# Reading a minibinder interface on a CopG family transcriptional regulator

This site on a CopG family transcriptional regulator from Pseudomonadota posed an awkward chemical problem. It consisted largely of alanine, valine, proline and glycine, whose side chains offer no hydrogen bonds or charges, so a binder had to rely mainly on nonpolar contact and matching shape. The binder here was a 70-residue helical minibinder. All structures were predicted, and all outcomes were computed from their interfaces rather than measured.

Target sequence: MKTLIFSMALLTAASGVYAAEKSVTVYHDPNCGCCTGWVQHMRDAGYSVNAIRTADMSAIKQKLKVPAALASCHTAVVDDTGQIVEGHVPASVVDKLITKRSVTGVAAPGMPANSPGMGPMDGNLVTVDFSGQPFSRD

Starting binder: SFMERMRELAKNNPPSEELFSEMKKAFEKLRAATDLSDPEKAKQFEKDHRQFTALIAEMYFEYQDLKDQQ

In silico complex, binder last:
Amino acid sequence: MKTLIFSMALLTAASGVYAAEKSVTVYHDPNCGCCTGWVQHMRDAGYSVNAIRTADMSAIKQKLKVPAALASCHTAVVDDTGQIVEGHVPASVVDKLITKRSVTGVAAPGMPANSPGMGPMDGNLVTVDFSGQPFSRD
Amino acid sequence: SFMERMRELAKNNPPSEELFSEMKKAFEKLRAATDLSDPEKAKQFEKDHRQFTALIAEMYFEYQDLKDQQ
């Protein structure tokens, strides 16, 4: 009996290794200073961030099907799921997005002063999904 | 402006299904009245669209807070 319990415990101890790597690829204009702050915010939250300088952001947004009304200064892809993160979306919201696989993308509309990389969050930052429906408040 | 009117409505009225409907109808009137083939007007409309989307999302969460208090 004790031996079977240890075997089951060893299998559950490996569960932490099964967690998806928190990884995003972000496309940004080389001259976008605010993207650096967002990249650091994501890295501080434990994300691996691959930042790609992109001369033609509109071509990237068109390829990734970012709604024009939600377009912001940078566009990121969650590497494991293909979900799209548009603009200064908090890491906590990206965590939520990953758990909701039917949601194709989220945006923080504009460049709100209470968004990561722009200023401190205050509990009032809203995000929306790519249909424009409310997604989060942080 | 359109967004000044929408922010004033949101400030002066608690969120409700009726208010969401009124504001969405006002936005559709703005869309219908805007010549989107004109690049300057299309640019301004997309700015209004972003701001309106954010405002509606803020009101949605306020509405949920009010319902949670009941």
């Amino acid at each position: 009996m004790k031996t079977l319990i240890f075997s089951m415990a060893l299998l559950t101890a490996a569960s932490g290794v099964y967690a998806a790597e928190k990884s995003v690829t972000v496309y940004h204009d080389p001259n976008c200073g605010c993207c650096t702050g967002w990249v650091q915010h994501m890295r501080d939250a434990g994300y691996s961030v691959n930042a790609i300088r992109t001369a033609d952001m509109s071509a990237i947004k068109q390829k990734l099907k970012v709604p024009a009304a939600l377009a912001s200064c940078h566009t990121a892809v969650v590497d494991d799921t293909g979900q799209i993160v548009e603009g200064h979306v908090p890491a906590s919201v990206v965590d939520k997005l990953i758990t909701k696989r039917s949601v194709t993308g989220v945006a923080a509309p504009g460049m709100p002063a209470n968004s990561p990389g722009m200023g401190p969050m205050d509990g009032n930052l809203v995000t929306v999904d790519f249909s424009g429906q409310p997604f989060s408040r942080d | 402006s359109f967004m000044e009117r929408m922010r004033e409505l949101a400030k002066n009225n608690p969120p409700s299904e009726e208010l969401f409907s009124e504001m969405k109808k006002a936005f559709e009137k703005l869309r219908a009245a805007t010549d989107l083939s004109d690049p300057e007007k299309a640019k301004q409309f997309e700015k209004d669209h972003r701001q309106f989307t954010a405002l509606i999302a803020e009101m949605y969460f306020e509405y949920q807070d009010l319902k949670d208090q009941q």

The binder met the target through its third helix. Its His49 and Arg50 lay against target Ala69, and its Thr53 against target Val128. Further along, binder Ala57, Glu58, Tyr60 and Phe61 covered the region around target Val126 and Pro134, and binder Asp65 paired with target Arg137. Each variant below put one substitution into the template, meaning the best design at that point.

## H49K

Replacing binder His49 with lysine made the predicted affinity much lower. Histidine had rested against target Ala69, and the variant could not be placed reliably on the target. A flexible chain may have supported this particular interface less well than a ring. The starting design remained the template.

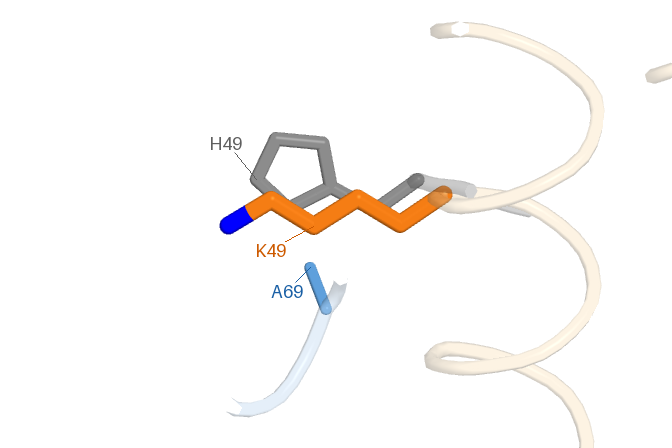
H49K beside target Ala69, with the old side chain in gray, the new one in orange and the target in blue. Dashes in these pictures mark polar contacts in a single prediction; the text goes by what most predictions agree on, which may be fewer bonds.

## A57F

Phenylalanine at binder position 57 came out far behind in the prediction. The alanine methyl had sat against target Val126 and Pro134, and no dependable complex emerged with the ring. Probably there was too little room where the helix approached so closely.

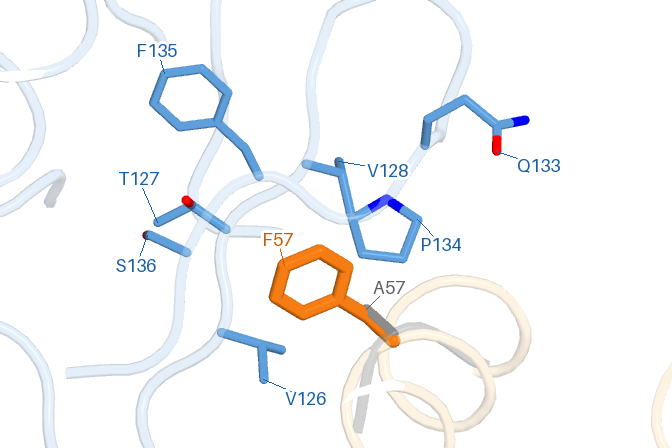
A57F laid onto the template's pose, near target Val126, Val128 and Pro134.

## D65E

Predicted affinity was far lower with glutamate in place of binder Asp65. Aspartate had formed a salt bridge to target Arg137, whereas the variant's docking was uncertain. Glutamate keeps the charge and adds one methylene, which suggests that reach and geometry mattered.

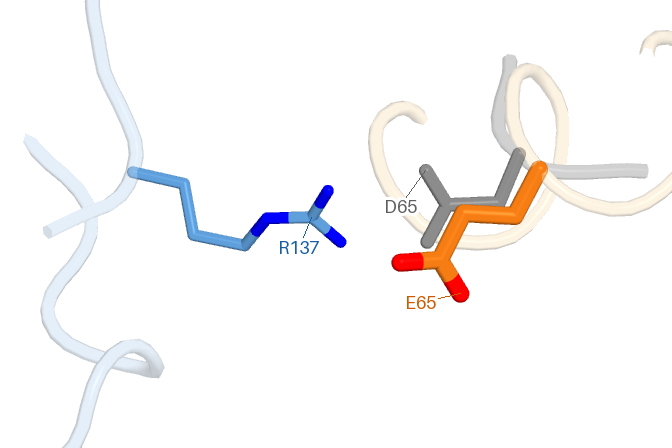
D65E overlaid on the template's pose beside target Arg137.

## F61N

Asparagine at binder position 61 fell far behind in the prediction. Phenylalanine had spanned target Val126, Pro134, Ser136 and Arg137, and without it the binder had no well-defined placement. A small polar amide presumably could not replace that broad surface.

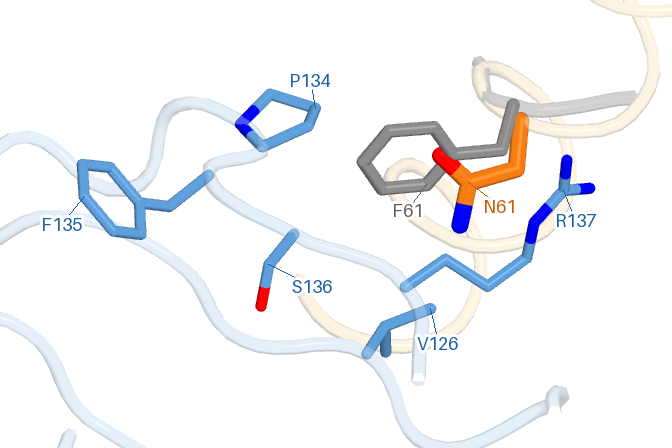
F61N on the template's pose, among target Val126, Pro134, Ser136 and Arg137.

## Y60L

Changing binder Tyr60 to leucine lowered predicted affinity sharply. Tyrosine had lain against target Pro134, and the leucine variant gave no trustworthy arrangement. Aromatic faces often stack well on proline rings, an interaction that leucine may have been unable to mimic.

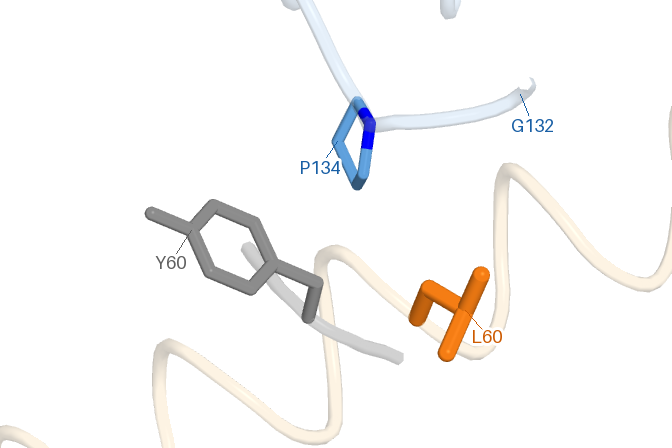
Y60L with target Gly132 and Pro134.

## T53I

Changing binder Thr53 to isoleucine gave higher predicted affinity. Threonine had contacted target Val128, and isoleucine kept that contact while also reaching Leu70. Both side chains are beta-branched, but isoleucine is longer and lacks the hydroxyl, which likely suited these aliphatic neighbours. This variant became the template.

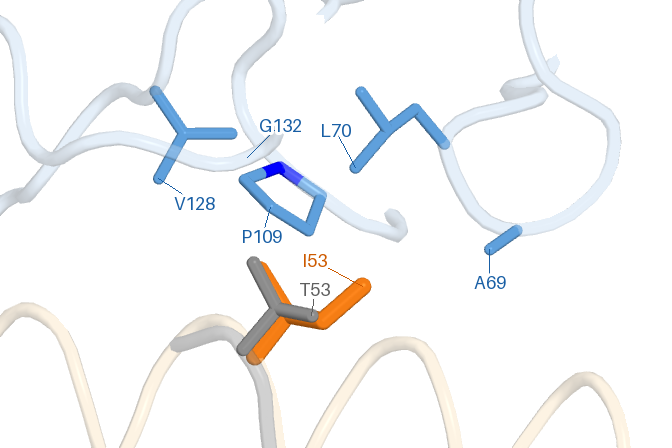
T53I among target Ala69, Leu70, Pro109, Val128 and Gly132.

## D65Y

Tyrosine at binder position 65 came out far behind the new template in the prediction. The substitution removed the carboxylate that had paired with target Arg137, and the complex became uncertain. Aromatic rings can associate with arginine, but that apparently did not compensate here.

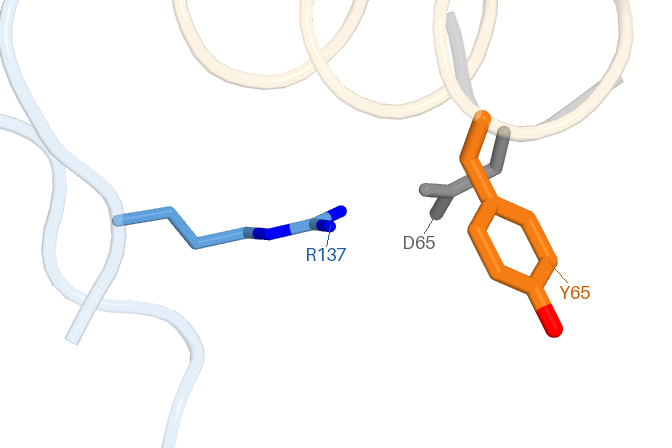
D65Y laid onto the template's pose next to target Arg137.

## D65I

With isoleucine replacing binder Asp65, predicted affinity was much lower. This side chain could not form the salt bridge to target Arg137, and no reliable binding mode was found. Together with glutamate and tyrosine, it suggested a need for both negative charge and short reach.

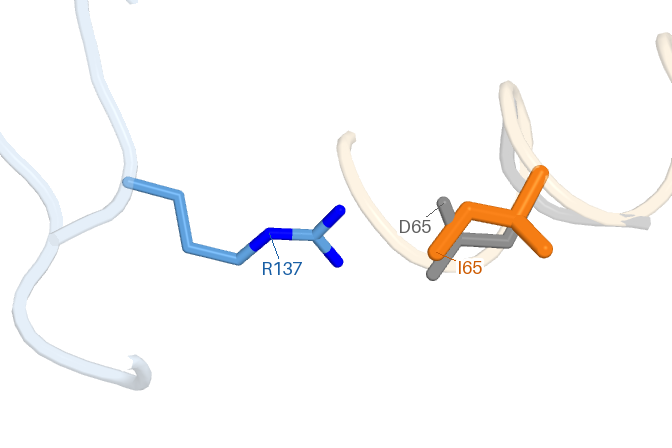
D65I and target Arg137, shown on the template's pose.

## A57M

Methionine at binder position 57 left the variant far behind in the prediction. Alanine's fit against target Val126 and Pro134 gave way to an unsettled complex. Methionine can bend where phenylalanine cannot, so the shared difficulty was probably size.

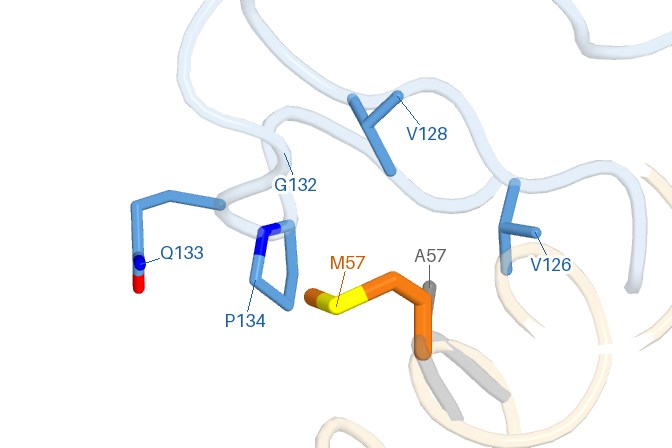
A57M overlaid on the template's pose, near target Val126, Val128 and Pro134.

## E46L

Leucine in place of binder Glu46 came out ahead in the prediction. Glutamate had only grazed target Ala68 and Ala69, while leucine settled against Ala68. An alanine methyl offers nothing to a carboxylate, so a nonpolar partner plausibly made better use of this edge. The template now carried E46L and T53I.

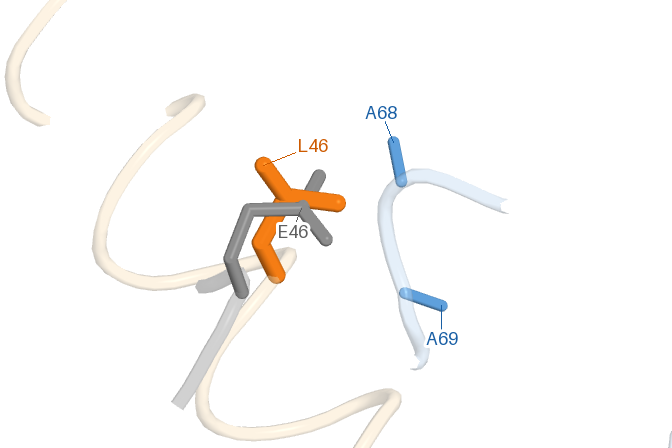
E46L beside target Ala68 and Ala69.

## A54I

Putting isoleucine at binder position 54 made predicted affinity far lower. Alanine had made only glancing contact with target Pro109 and Val126, yet the larger residue left the binder without a credible placement. Those contacts did not explain the loss, and the template kept alanine.

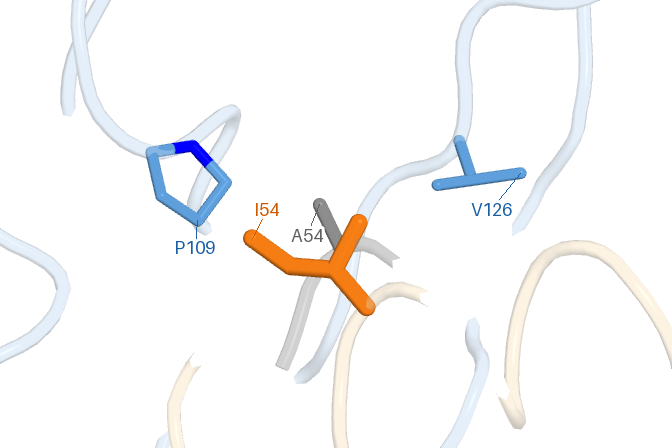
A54I with target Pro109 and Val126.

## H49K alongside Leu46 and Ile53

Lysine was tried again at binder position 49, and this time predicted affinity was higher. Like histidine, it lay against target Ala69, so the contacts gave no clear reason for the gain. Since the earlier attempt, the template had acquired Leu46 and Ile53, which may have steadied this stretch of the interface enough to accommodate lysine. Their separate roles in the reversal were not tested. H49K was carried forward.

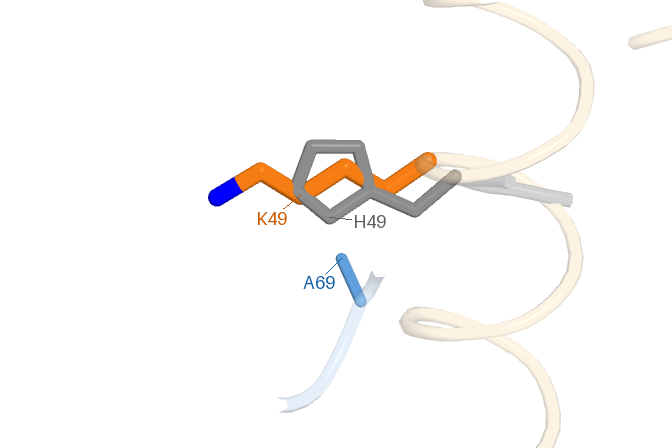
H49K next to target Ala69.

## F61Q

Glutamine at binder position 61 came out far behind in the prediction. The ring had covered target Val126, Pro134, Ser136 and Arg137, and its replacement yielded no convincing complex. Although longer than asparagine, glutamine seemed no more able to supply a broad nonpolar face.

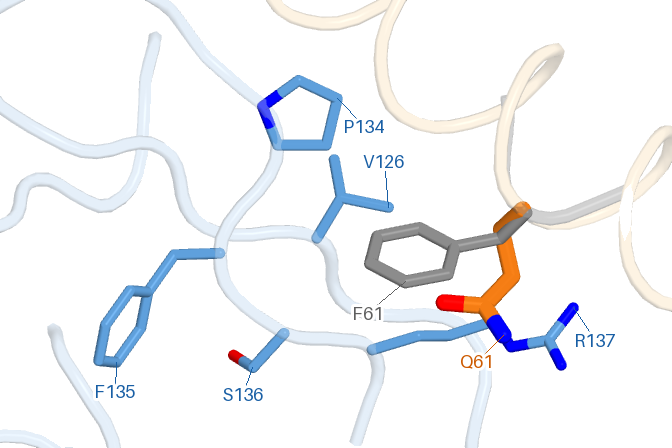
F61Q laid onto the template's pose, with target Val126 and Pro134 through Arg137.

## F61V

Predicted affinity was also much lower when valine replaced binder Phe61. The ring's reach from target Val126 to Arg137 was gone, and the binder's position became doubtful. Hydrophobicity alone appeared insufficient, probably because valine was too short to cover the patch.

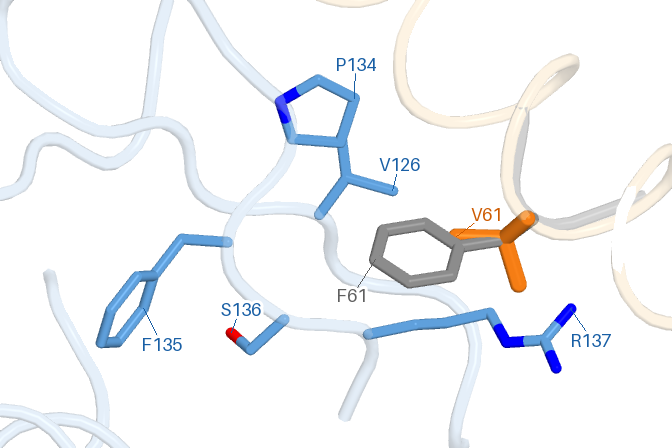
F61V on the template's pose, facing target Val126 and Pro134 through Arg137.

## A54I alongside Leu46, Lys49 and Ile53

On the updated template, isoleucine at binder position 54 came out ahead in the prediction. Ala54 now sat properly against target Pro109, and isoleucine held that contact, presumably burying more nonpolar surface. Only H49K distinguished this variant from the earlier A54I variant, so the outcome depended on position 49. A small shift in how the helix sat was one possible reason. A54I joined the template.

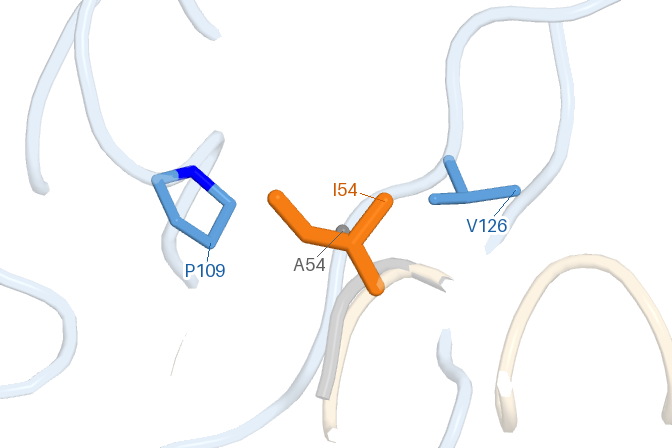
A54I near target Pro109 and Val126.

## F61Y

Tyrosine at binder position 61 left predicted affinity about the same. It preserved phenylalanine's contacts with target Val126, Pro134, Ser136 and Arg137, and added hydrogen bonds to the backbone of Phe135 and Ser136. The cost of removing water from the hydroxyl may have offset those bonds. The template kept phenylalanine.

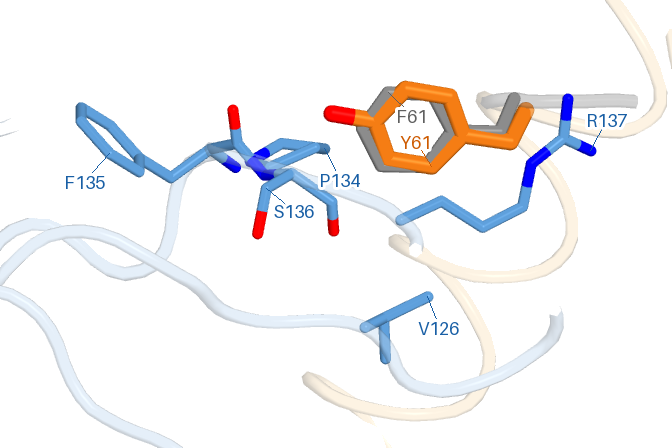
F61Y among target Val126, Pro134, Phe135, Ser136 and Arg137.

## F61H

Histidine at binder position 61 gave far lower predicted affinity. Where phenylalanine had covered the patch around target Pro134, no dependable interface remained. Histidine is aromatic but smaller and more polar, so the position seemed to need the six-membered ring shared by phenylalanine and tyrosine.

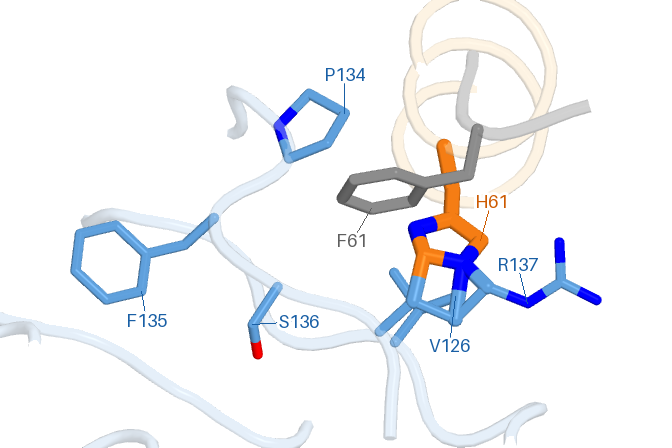
F61H with target Val126 and Pro134 through Arg137.

## E58Q

Glutamine in place of binder Glu58 finished roughly level in the prediction. Both residues leaned on target Val126, probably through the methylene groups they share, so the charge seemed to matter little. Glutamate stayed in the template.

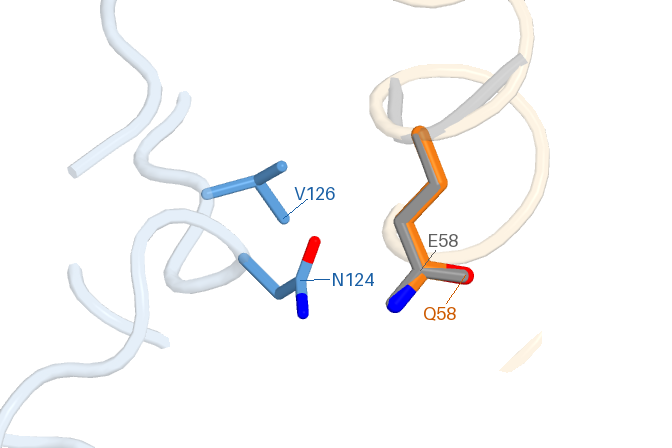
E58Q beside target Asn124 and Val126.

## The design with E46L, H49K, T53I and A54I

The best design overall carried these four substitutions. Its predicted affinity was much higher than that of the start, and its interface was modelled with confidence.

Final binder: SFMERMRELAKNNPPSEELFSEMKKAFEKLRAATDLSDPEKAKQFLKDKRQFIILIAEMYFEYQDLKDQQ

In this complex, binder Leu46 touched target Ala68 and Ala69, while binder Ile53 met target Leu70, Val128 and Gly132. Binder Arg50, although unchanged, now hydrogen-bonded to the backbone of target Ala69 and joined binder Ile54 against target Pro109.

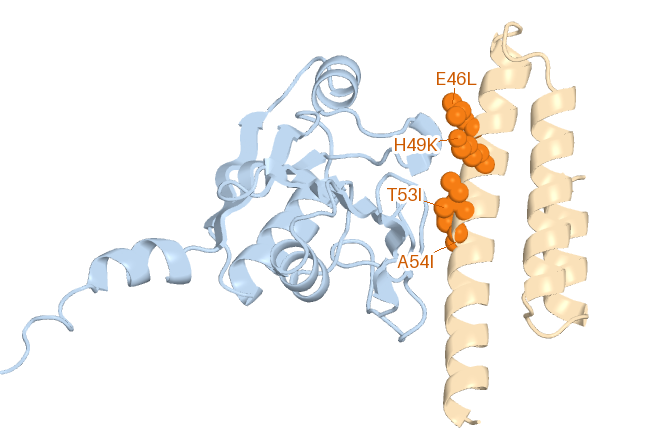
The whole final complex, with the target in pale blue, the binder in pale orange and the side chains from E46L, H49K, T53I and A54I as orange spheres.

## What this target wants from a binder

The predictions favored a helix with aliphatic side chains facing the target's small nonpolar residues: leucine at binder position 46 against Ala68, isoleucine at 53 against Leu70 and Val128, and isoleucine at 54 against Pro109. Lys49 was favored once Leu46 and Ile53 were present, and Ile54 only after Lys49 was added, so neither should be assumed to transfer alone.

Further along the binder, the predictions favored a small alanine at 57, tyrosine at 60 against target Pro134, phenylalanine or tyrosine at 61, and aspartate at 65 opposite target Arg137. Binder position 58 accepted either glutamate or glutamine. The choices to avoid were bulk at 57, leucine at 60, smaller aliphatic or polar residues at 61, and a longer or uncharged side chain at 65.